Binder design for NADH:ubiquinone oxidoreductase intermediate-associated protein 30 domain-containing protein from Pseudomonadota

Target sequence: MKLFFLVSIILFMTDQAGAYIIDDLSNPNDRNWVYFTDTVMGGVSKGKLEFRQDKDESYYRLTGFVNKDNNGGFIQFATGISGIPQKKYEGIRIKVRGNNENYELHIRTRLTPAPWQYYSYQFFASDGWQTIELPLDSFIKSNFYQPKSFNASNIRSIGIVAIGKEYDAQIDLARIELY

Starting minibinder sequence: QNENRKVTKEEYEKYKEKLKEFIKENGISKEKSEEWLKVLKEAAEKLNFKEFKIVHWGLIDLVVEIKGKQ

Predicted complex (target, then binder):
């Protein structure tokens, strides 16, 4: 009994130590998230990003209206990342809530230097806090001429994107990590 | 619309102002800002409008990457 417990605790502790926290949102100054919309490319979507704190959670809230006029159709916030350890990660874990709409996680790597080349994963943001695991091998490439898969250590940016249709966006991010 | 044409002065100025505003909003260093605005100017002079927009999009992407690494 006791030896089995000790082994289980050690294995559990090593699994926890293997995660890489991108942002736990405890301090908005720990990581610079960049808000922007399709207006940088001539579109007309409008929104904002706010850091918010309530009793139990600190989070970023992205709100706005996705408008596809002028070849637009996105609102996002994204961060550049460096220093990810050279080890195998299974996926990205996010703690989110939203307005019962779909959103996308976009990843760019050092092997996808062109801005139209990224990897995406569509997820549903329910109105309550939930933790969602996004396996790396389930991301979909944006362009035919890019590698199908990627190594986490090559990630150069991650973004949460409201895209795909015209709709009211509201999504909160409280945590993002590699596992 | 035919985007294999030269970049107009009005188009260049519009995109330059969008990039300048984005750079300012994100506190990018003076040296990088000057370099990237020069890249955009050269793209407007040497490339068609489609290619120019791609260069501009790449500079927006660089702002995101650099800001997050600060």
């Amino acid at each position: 009994m006791k030896l089995f417990f000790l082994v289980s605790i050690i294995l559990f502790m090593t699994d926890q130590a293997g995660a890489y926290i991108i942002d736990d949102l405890s301090n908005p100054n720990d990581r610079n998230w960049v808000y922007f919309t399709d207006t940088v490319m001539g579109g007309v979507s409008k929104g904002k990003l706010e850091f918010r704190q309530d009793k139990d959670e600190s989070y970023y809230r992205l709100t706005g209206f996705v408008n596809k006029d002028n070849n637009g159709g996105f609102i996002q916030f994204a961060t550049g990342i460096s220093g990810i350890p050279q080890k195998k990660y299974e996926g990205i874990r996010i703690k989110v809530r939203g307005n019962n709409e779909n959103y996308e996680l976009h990843i760019r790597t050092r092997l996808t230097p062109a801005p139209w080349q990224y990897y995406s994963y569509q997820f549903f943001a329910s109105d309550g806090w939930q933790t969602i695991e996004l396996p790396l091998d389930s991301f979909i490439k944006s362009n035919f001429y890019q590698p199908k898969s990627f190594n986490a250590s090559n990630i150069r940016s991650i973004g949460i994107v409201a895209i795909g249709k015209e709709y009211d966006a509201q999504i909160d991010l409280a945590r993002i990590e590699l596992y | 619309q035919n985007e294999n044409r030269k970049v107009t002065k009005e188009e260049y100025e519009k995109y330059k102002e969008k990039l300048k505003e984005f750079i300012k909003e994100n506190g990018i260093s003076k040296e990088k800002s000057e370099e990237w605005l020069k890249v955009l100017k050269e793209a407007a002079e040497k490339l068609n409008f489609k290619e120019f927009k791609i260069v501009h999009w790449g500079l927006i992407d660089l702002v995101v990457e650099i800001k997050g690494k600060q």

All structures and binding changes here are predictions from a computational model, not measurements.

What do the mutations K6P and I60V do to the starting design? The binder's K6 lies in a loop with no lasting target contact, while I60, in its third helix, packs against the target's F36 and V40.

Result: Predicted binding is reduced. V60 keeps both partners and the binder's W57 reaches target F74, but W57 loses target W116 and the binder's N26 loses target V34. Either the smaller side chain or the rigid proline could be responsible.

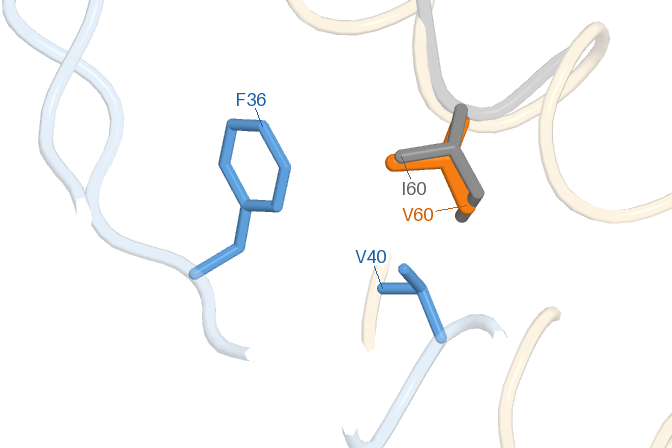
I60V beside the target's F36 and V40, with the old side chain gray, the new one orange and target residues blue. Each close-up shows one of several predicted models, with close polar atoms joined by dashes; the text follows the consensus of the predictions, so the two can differ.

How does the starting design respond to Y15L with I54D? Y15, in the binder's first helix, packs against target M41 and hydrogen-bonds to its backbone. I54, in the third helix, rests on target W116.

Result: This design is much less likely to bind, by the model, and has no reliable placement on the target. Leucine cannot make tyrosine's side-chain hydrogen bond, and aspartate replaces a nonpolar surface with a charge. Losing both together may be too much for this interface.

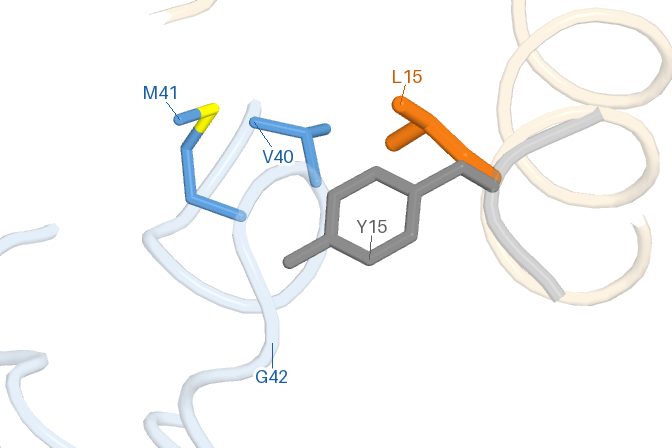
Y15L overlaid on the earlier design's pose, near target V40, M41 and G42.

What follows from N26S and V64G? The binder's N26, in the first helix, touches target V34. V64, in the third, packs against target V34, F36, A78 and T79, and makes a backbone-to-backbone hydrogen bond with G80.

Result: Predicted binding falls sharply, and the model cannot settle on a complex. Glycine removes the side chain covering these strand residues and tends to loosen a helix, making V64G the likelier cause, though it is not tested alone.

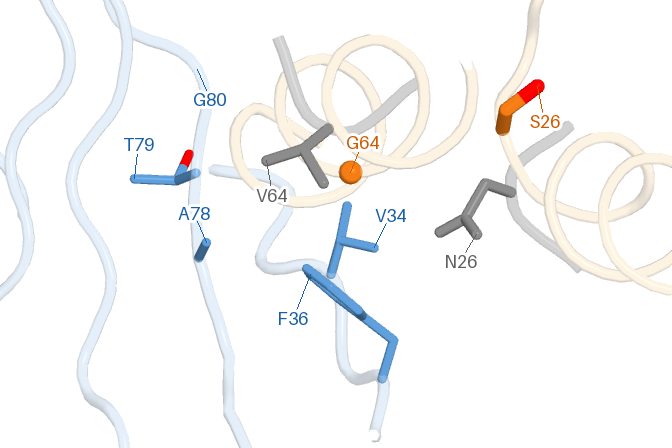
V64G and N26S overlaid on the earlier design's pose, with target V34, F36, A78, T79 and G80.

What happens with K18F and F22L in the binder's first helix? K18 hydrogen-bonds to the backbone of target T39 and lies against V40. F22 covers target V34, F36 and V40.

Result: Predicted binding is greatly reduced, with no dependable pose. Leucine may cover this nonpolar patch less well than a ring, and phenylalanine lacks lysine's hydrogen-bonding group.

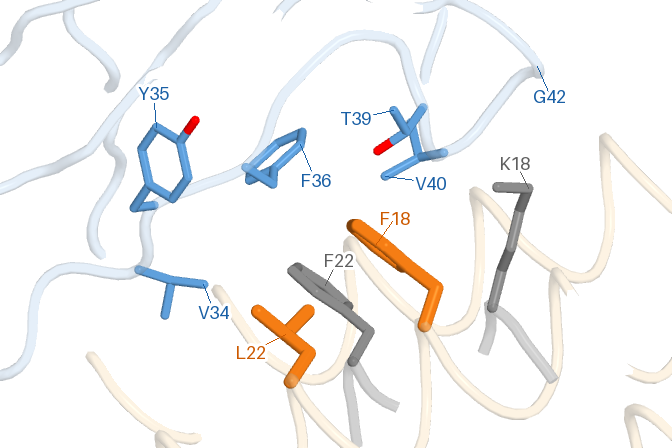
F22L and K18F with target V34, Y35, F36, T39, V40 and G42.

How do I60K and D61E affect the starting design? The binder's I60 sits on target F36 and V40, and its neighbor D61 forms salt bridges with target R108 and R156.

Result: The model finds this design far less likely to bind and gives it no trustworthy position. Lysine brings a charge to a nonpolar patch, a plausible cause. Glutamate keeps aspartate's charge, but its extra length may also matter.

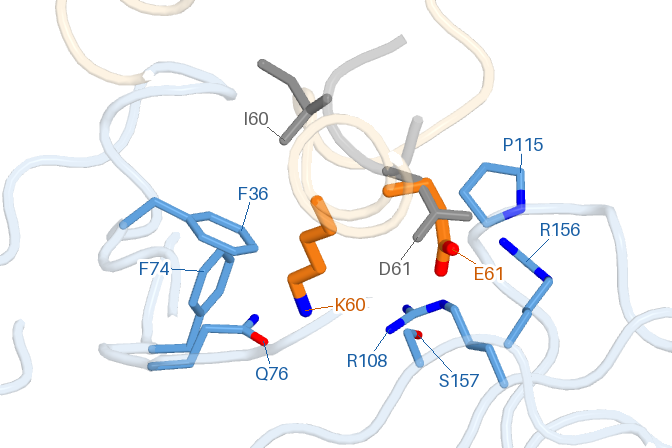
D61E and I60K overlaid on the earlier design's pose, with target residues including F36, R108 and R156.

What is the effect of H56I, K67Q and Q70N? In the binder's third helix, H56 hydrogen-bonds to the backbone of target V40, while K67 lies against target N32 and V34, with a backbone hydrogen bond to N32. The terminal Q70 only grazes target N32.

Result: Predicted binding drops steeply, and the binder's position becomes uncertain. H56I removes a hydrogen-bonding side chain and K67Q shortens a contacting one, but the three effects cannot be separated. The starting design remains the best design so far.

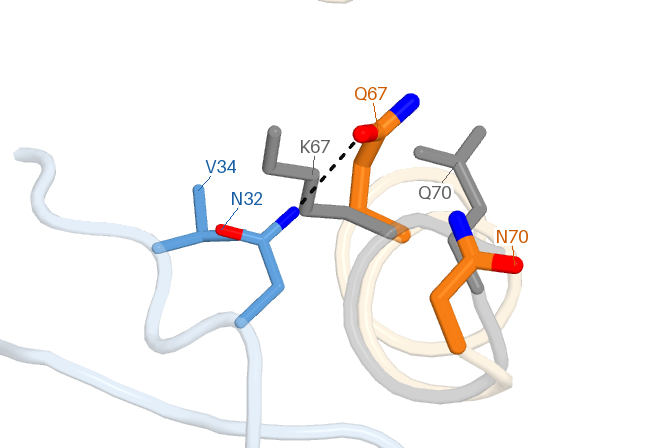
K67Q and Q70N near target N32 and V34.

What happens when Y15L and H56I are combined? In the starting binder, Y15 and H56 hydrogen-bond to the backbones of target M41 and V40, respectively, and Y15 also packs against M41.

Result: Predicted binding is greatly improved, and this becomes the best design so far. L15 and I56 both pack against target M41, as does the binder's K53. The binder's E3 gains a hydrogen bond to target N71, and D61 picks up target P115 while losing its salt bridge to R108. Binder K18 and N26 slip off target V40 and V34. Surrounding the methionine with nonpolar side chains apparently outweighs the lost hydrogen bonds. Both mutations appeared earlier in designs that fared badly, so their companions matter.

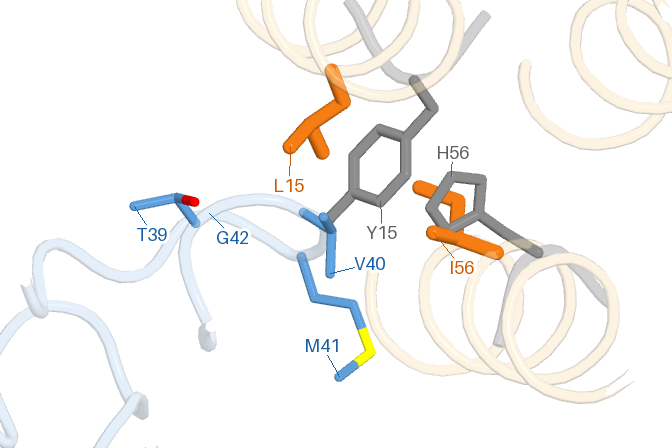
Y15L and H56I around target T39, V40, M41 and G42.

With L15 and I56 in place, what do I56H and D61Y do? The binder's I56 packs against target M41, while D61 touches target P115 and forms a salt bridge with R156.

Result: The design is less likely to bind, by the model. H56 regains its bond to the target's V40 backbone and still touches M41. Y61 packs against target F36 and R108 and hydrogen-bonds to Q76 and R108, while the binder's E3 loses its bond to target N71. The added hydrogen bonds bring no net benefit, perhaps because burying polar groups costs them their bonds to water.

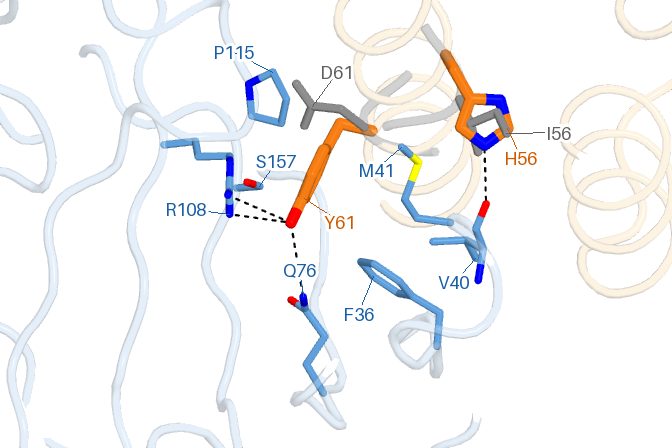
D61Y and I56H with target residues including F36, V40, M41, Q76 and R108.

How does the best design so far respond to W57M and D61F? The binder's W57, in the third helix, packs against target M41, P115 and W116. D61 touches target P115 and pairs with R156.

Result: Predicted binding is improved, and both mutations are kept. M57 holds target M41 and P115 but not W116, F61 packs against target F36 and R108, and the binder's I54 now reaches target P115. A ring can lie against both an aromatic residue and an arginine, which may repay the lost salt bridge, while flexible methionine may make room for it.

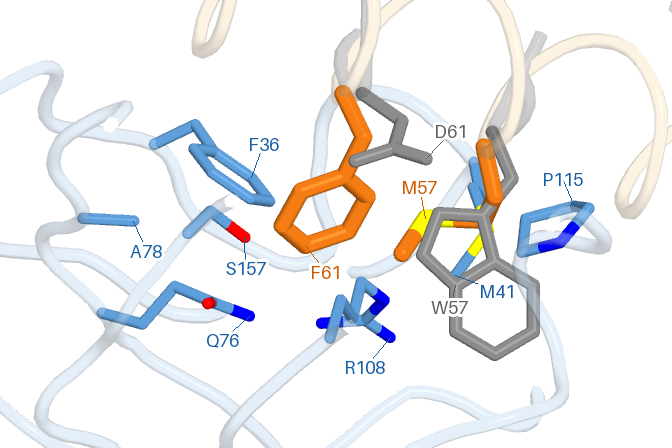
W57M and D61F with target residues including F36, M41, R108 and P115.

What do K18Y and I54V change? The binder's K18 now only brushes target T39, and I54 rests on the target's loop residues P115 and W116.

Result: The model rates this design less likely to bind. Y18 packs against target T39, V54 keeps both loop partners, and the binder's I56 adds target V40. These contacts do not explain the decline.

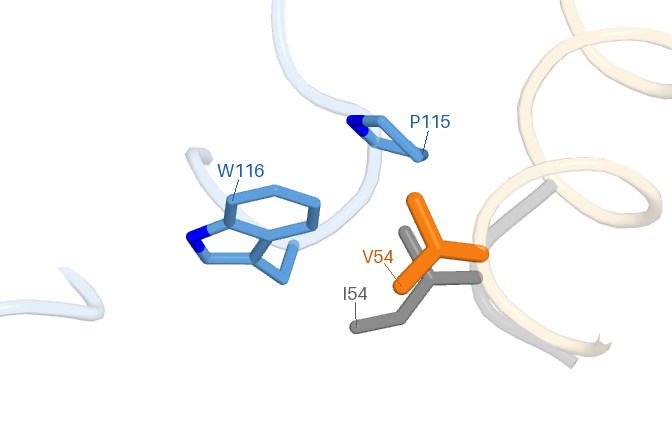
I54V beside target P115 and W116.

What comes of I54D, G58F and I60V together in the binder's third helix? I54 packs against target P115 and W116, G58 scarcely reaches P115, and I60 covers target F36 and V40.

Result: This design is more likely to bind, by the model, and becomes the best design so far. D54 touches only target W116, F58 packs against P115, and V60 keeps F36 and V40. Aromatic rings pair well with proline, and replacing glycine may steady the helix. F58 could thus be taking over from I54, although no mutation here can be credited alone.

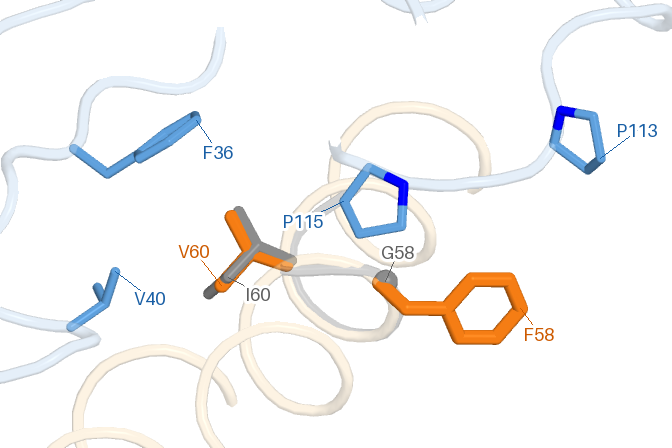
I60V and G58F with target F36, V40, P113 and P115.

What is the effect of F58M with E65D? The binder's F58 lies on target P115. E65, further along the same helix, packs against target R156 and forms a salt bridge with it.

Result: Predicted binding is essentially unchanged, and neither mutation is kept. M58 makes only faint contact with target P115, while D65 preserves the packing and salt bridge with R156. Either acid seems to serve, and the ring at 58 appears dispensable in this pairing.

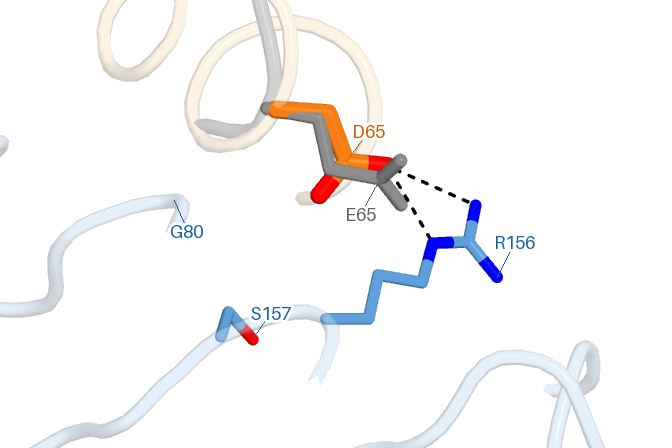
E65D near target G80, R156 and S157.

How does the binder fare with E3D and D54L? Its loop residue E3 packs against and hydrogen-bonds to target N71, and D54 touches target W116.

Result: The design is about as likely to bind as before, by the model, so E3 and D54 stay. D3 keeps the hydrogen bond without the packing, and L54 touches both target P115 and W116. Position 54 now seems to accept either a charged or a nonpolar side chain.

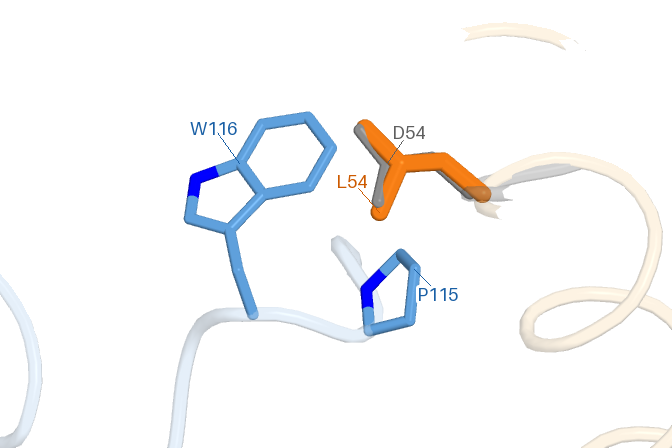
D54L beside target P115 and W116.

What do V60Y and F61Q do? The binder's V60 packs against target F36 and V40, and F61 against target F36 and R108.

Result: Predicted binding is reduced. Y60 keeps valine's partners, while Q61 touches target R108 and hydrogen-bonds to S157 but loses F36. The binder's K18 gains packing with target T39, and E3 loses its packing with target N71. The new polar bond may not replace the ring's contact with F36, or tyrosine may be too bulky at 60.

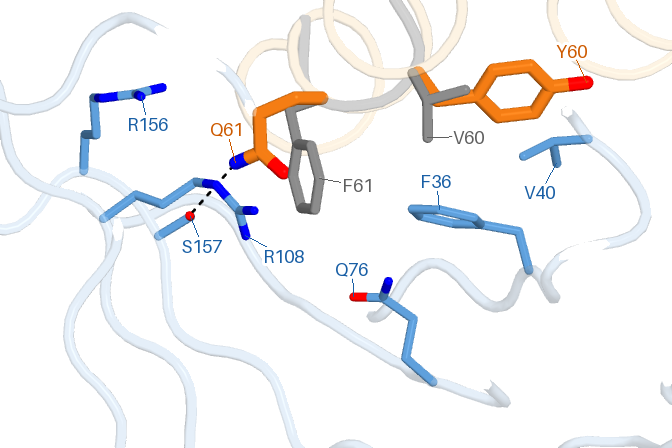
F61Q and V60Y with target residues including F36, V40, R108 and S157.

What happens with Q1S and N26R? The binder's Q1, at the chain's start, and N26, in the first helix, only graze target N71 and V34, respectively.

Result: Predicted binding stays about level, and the mutations are not carried forward. S1 remains marginal, while R26 hydrogen-bonds to the backbone of target Y35. A bond at the interface's edge probably competes with water and adds little.

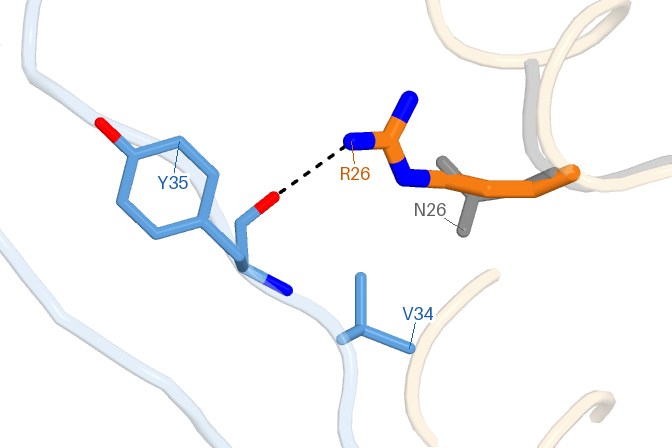
N26R near target V34 and Y35.

How do F22S and M57L affect the best design so far? The binder's F22 covers target V34 and F36, and M57 here packs against target M41, F74 and P115.

Result: By the model, this design is less likely to bind. S22 has no stable target contact, L57 keeps target M41 and P115 but misses F74, and the binder's E3 stops packing against target N71. Uncovering V34 and F36 is a likely cost, and leucine's shorter reach may add to it.

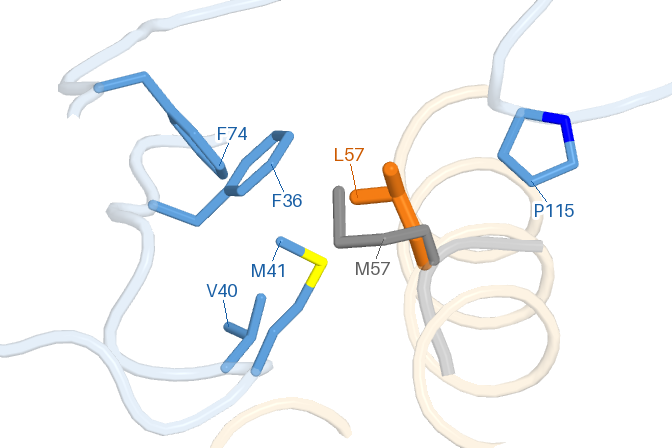
M57L with target F36, V40, M41, F74 and P115.

What follows from Q1F, M57E and F61M? The binder's Q1 brushes target N71, M57 sits among target M41, F74 and P115, and F61 lies against target F36 and R108.

Result: Predicted binding is sharply reduced. F1 makes no lasting contact. E57 keeps target M41 and P115 and forms a salt bridge with R108, but loses F74. M61 holds R108 without F36, and the binder's I56 regains packing with target M41. Placing a charge among nonpolar residues while giving up aromatic packing probably costs more than the salt bridge returns.

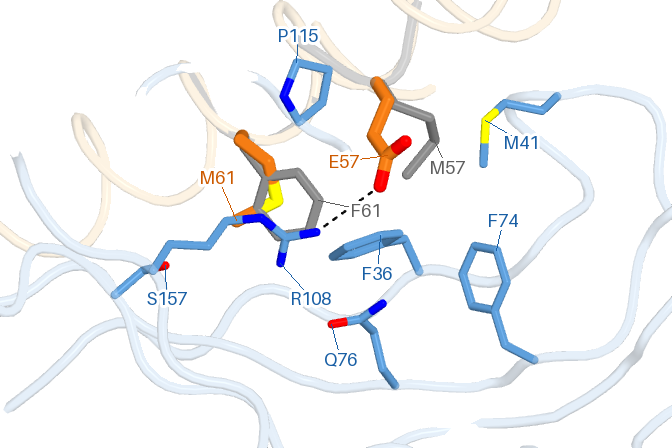
M57E and F61M with target residues including F36, M41, F74, R108 and P115.

What do K18E and D54N do? The binder's K18 makes only glancing contact with target T39, and D54 rests against target W116.

Result: There is no appreciable change in predicted binding, and neither mutation is kept. E18 packs against and hydrogen-bonds to target T39, N54 keeps W116, and the binder's M57 loses target F74. Charge seems to matter little at these positions, unless small effects cancel.

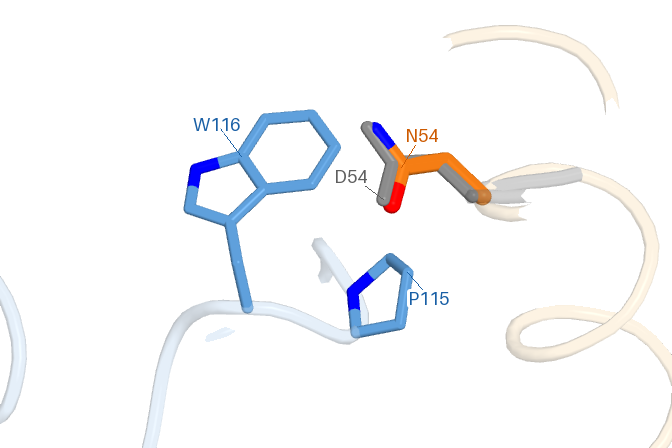
D54N beside target P115 and W116.

The best design overall carries Y15L, I54D, H56I, W57M, G58F, I60V and D61F. It is far more likely to bind than the starting design, by the model, and its interface is predicted with confidence.

Final sequence: QNENRKVTKEEYEKLKEKLKEFIKENGISKEKSEEWLKVLKEAAEKLNFKEFKDVIMFLVFLVVEIKGKQ

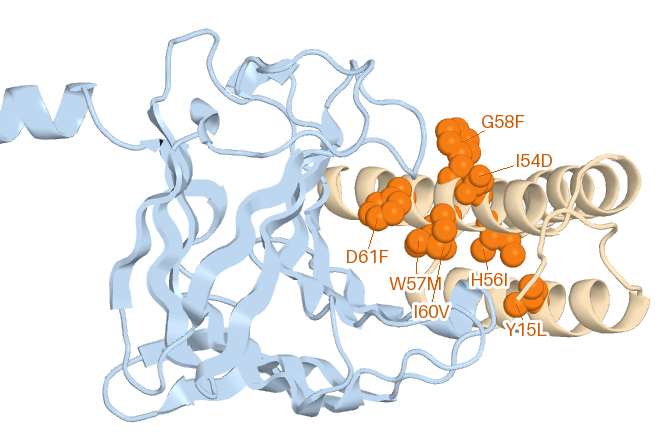
The whole final complex, with the target pale blue, the binder pale orange and side chains that differ from the start shown as orange spheres.

The predictions favor nonpolar coverage of the target's V34, F36, V40 and M41. On the binder, that means a ring at 22, compact branched side chains at 60 and 64, and phenylalanine at 61 against target F36 and R108. Leucine at 15 with isoleucine at 56 is favored near target M41, although I56 has no steady contact in the final complex. Methionine at 57 reaches target M41, F74 and P115, with phenylalanine or possibly methionine at 58.

Around this core, the favored design keeps acids at binder positions 3 and 65 for target N71 and R156, K53 against target M41, and K67 against target N32 and V34. Positions 1, 26 and 54 appear tolerant in the improved binder. Because mutations were always combined, the warnings are inferences: the predictions disfavor designs with a charge at 57 or 60, glycine at 64, or no ring at 22, and they do not reward extra polar bonds that come at the expense of core packing.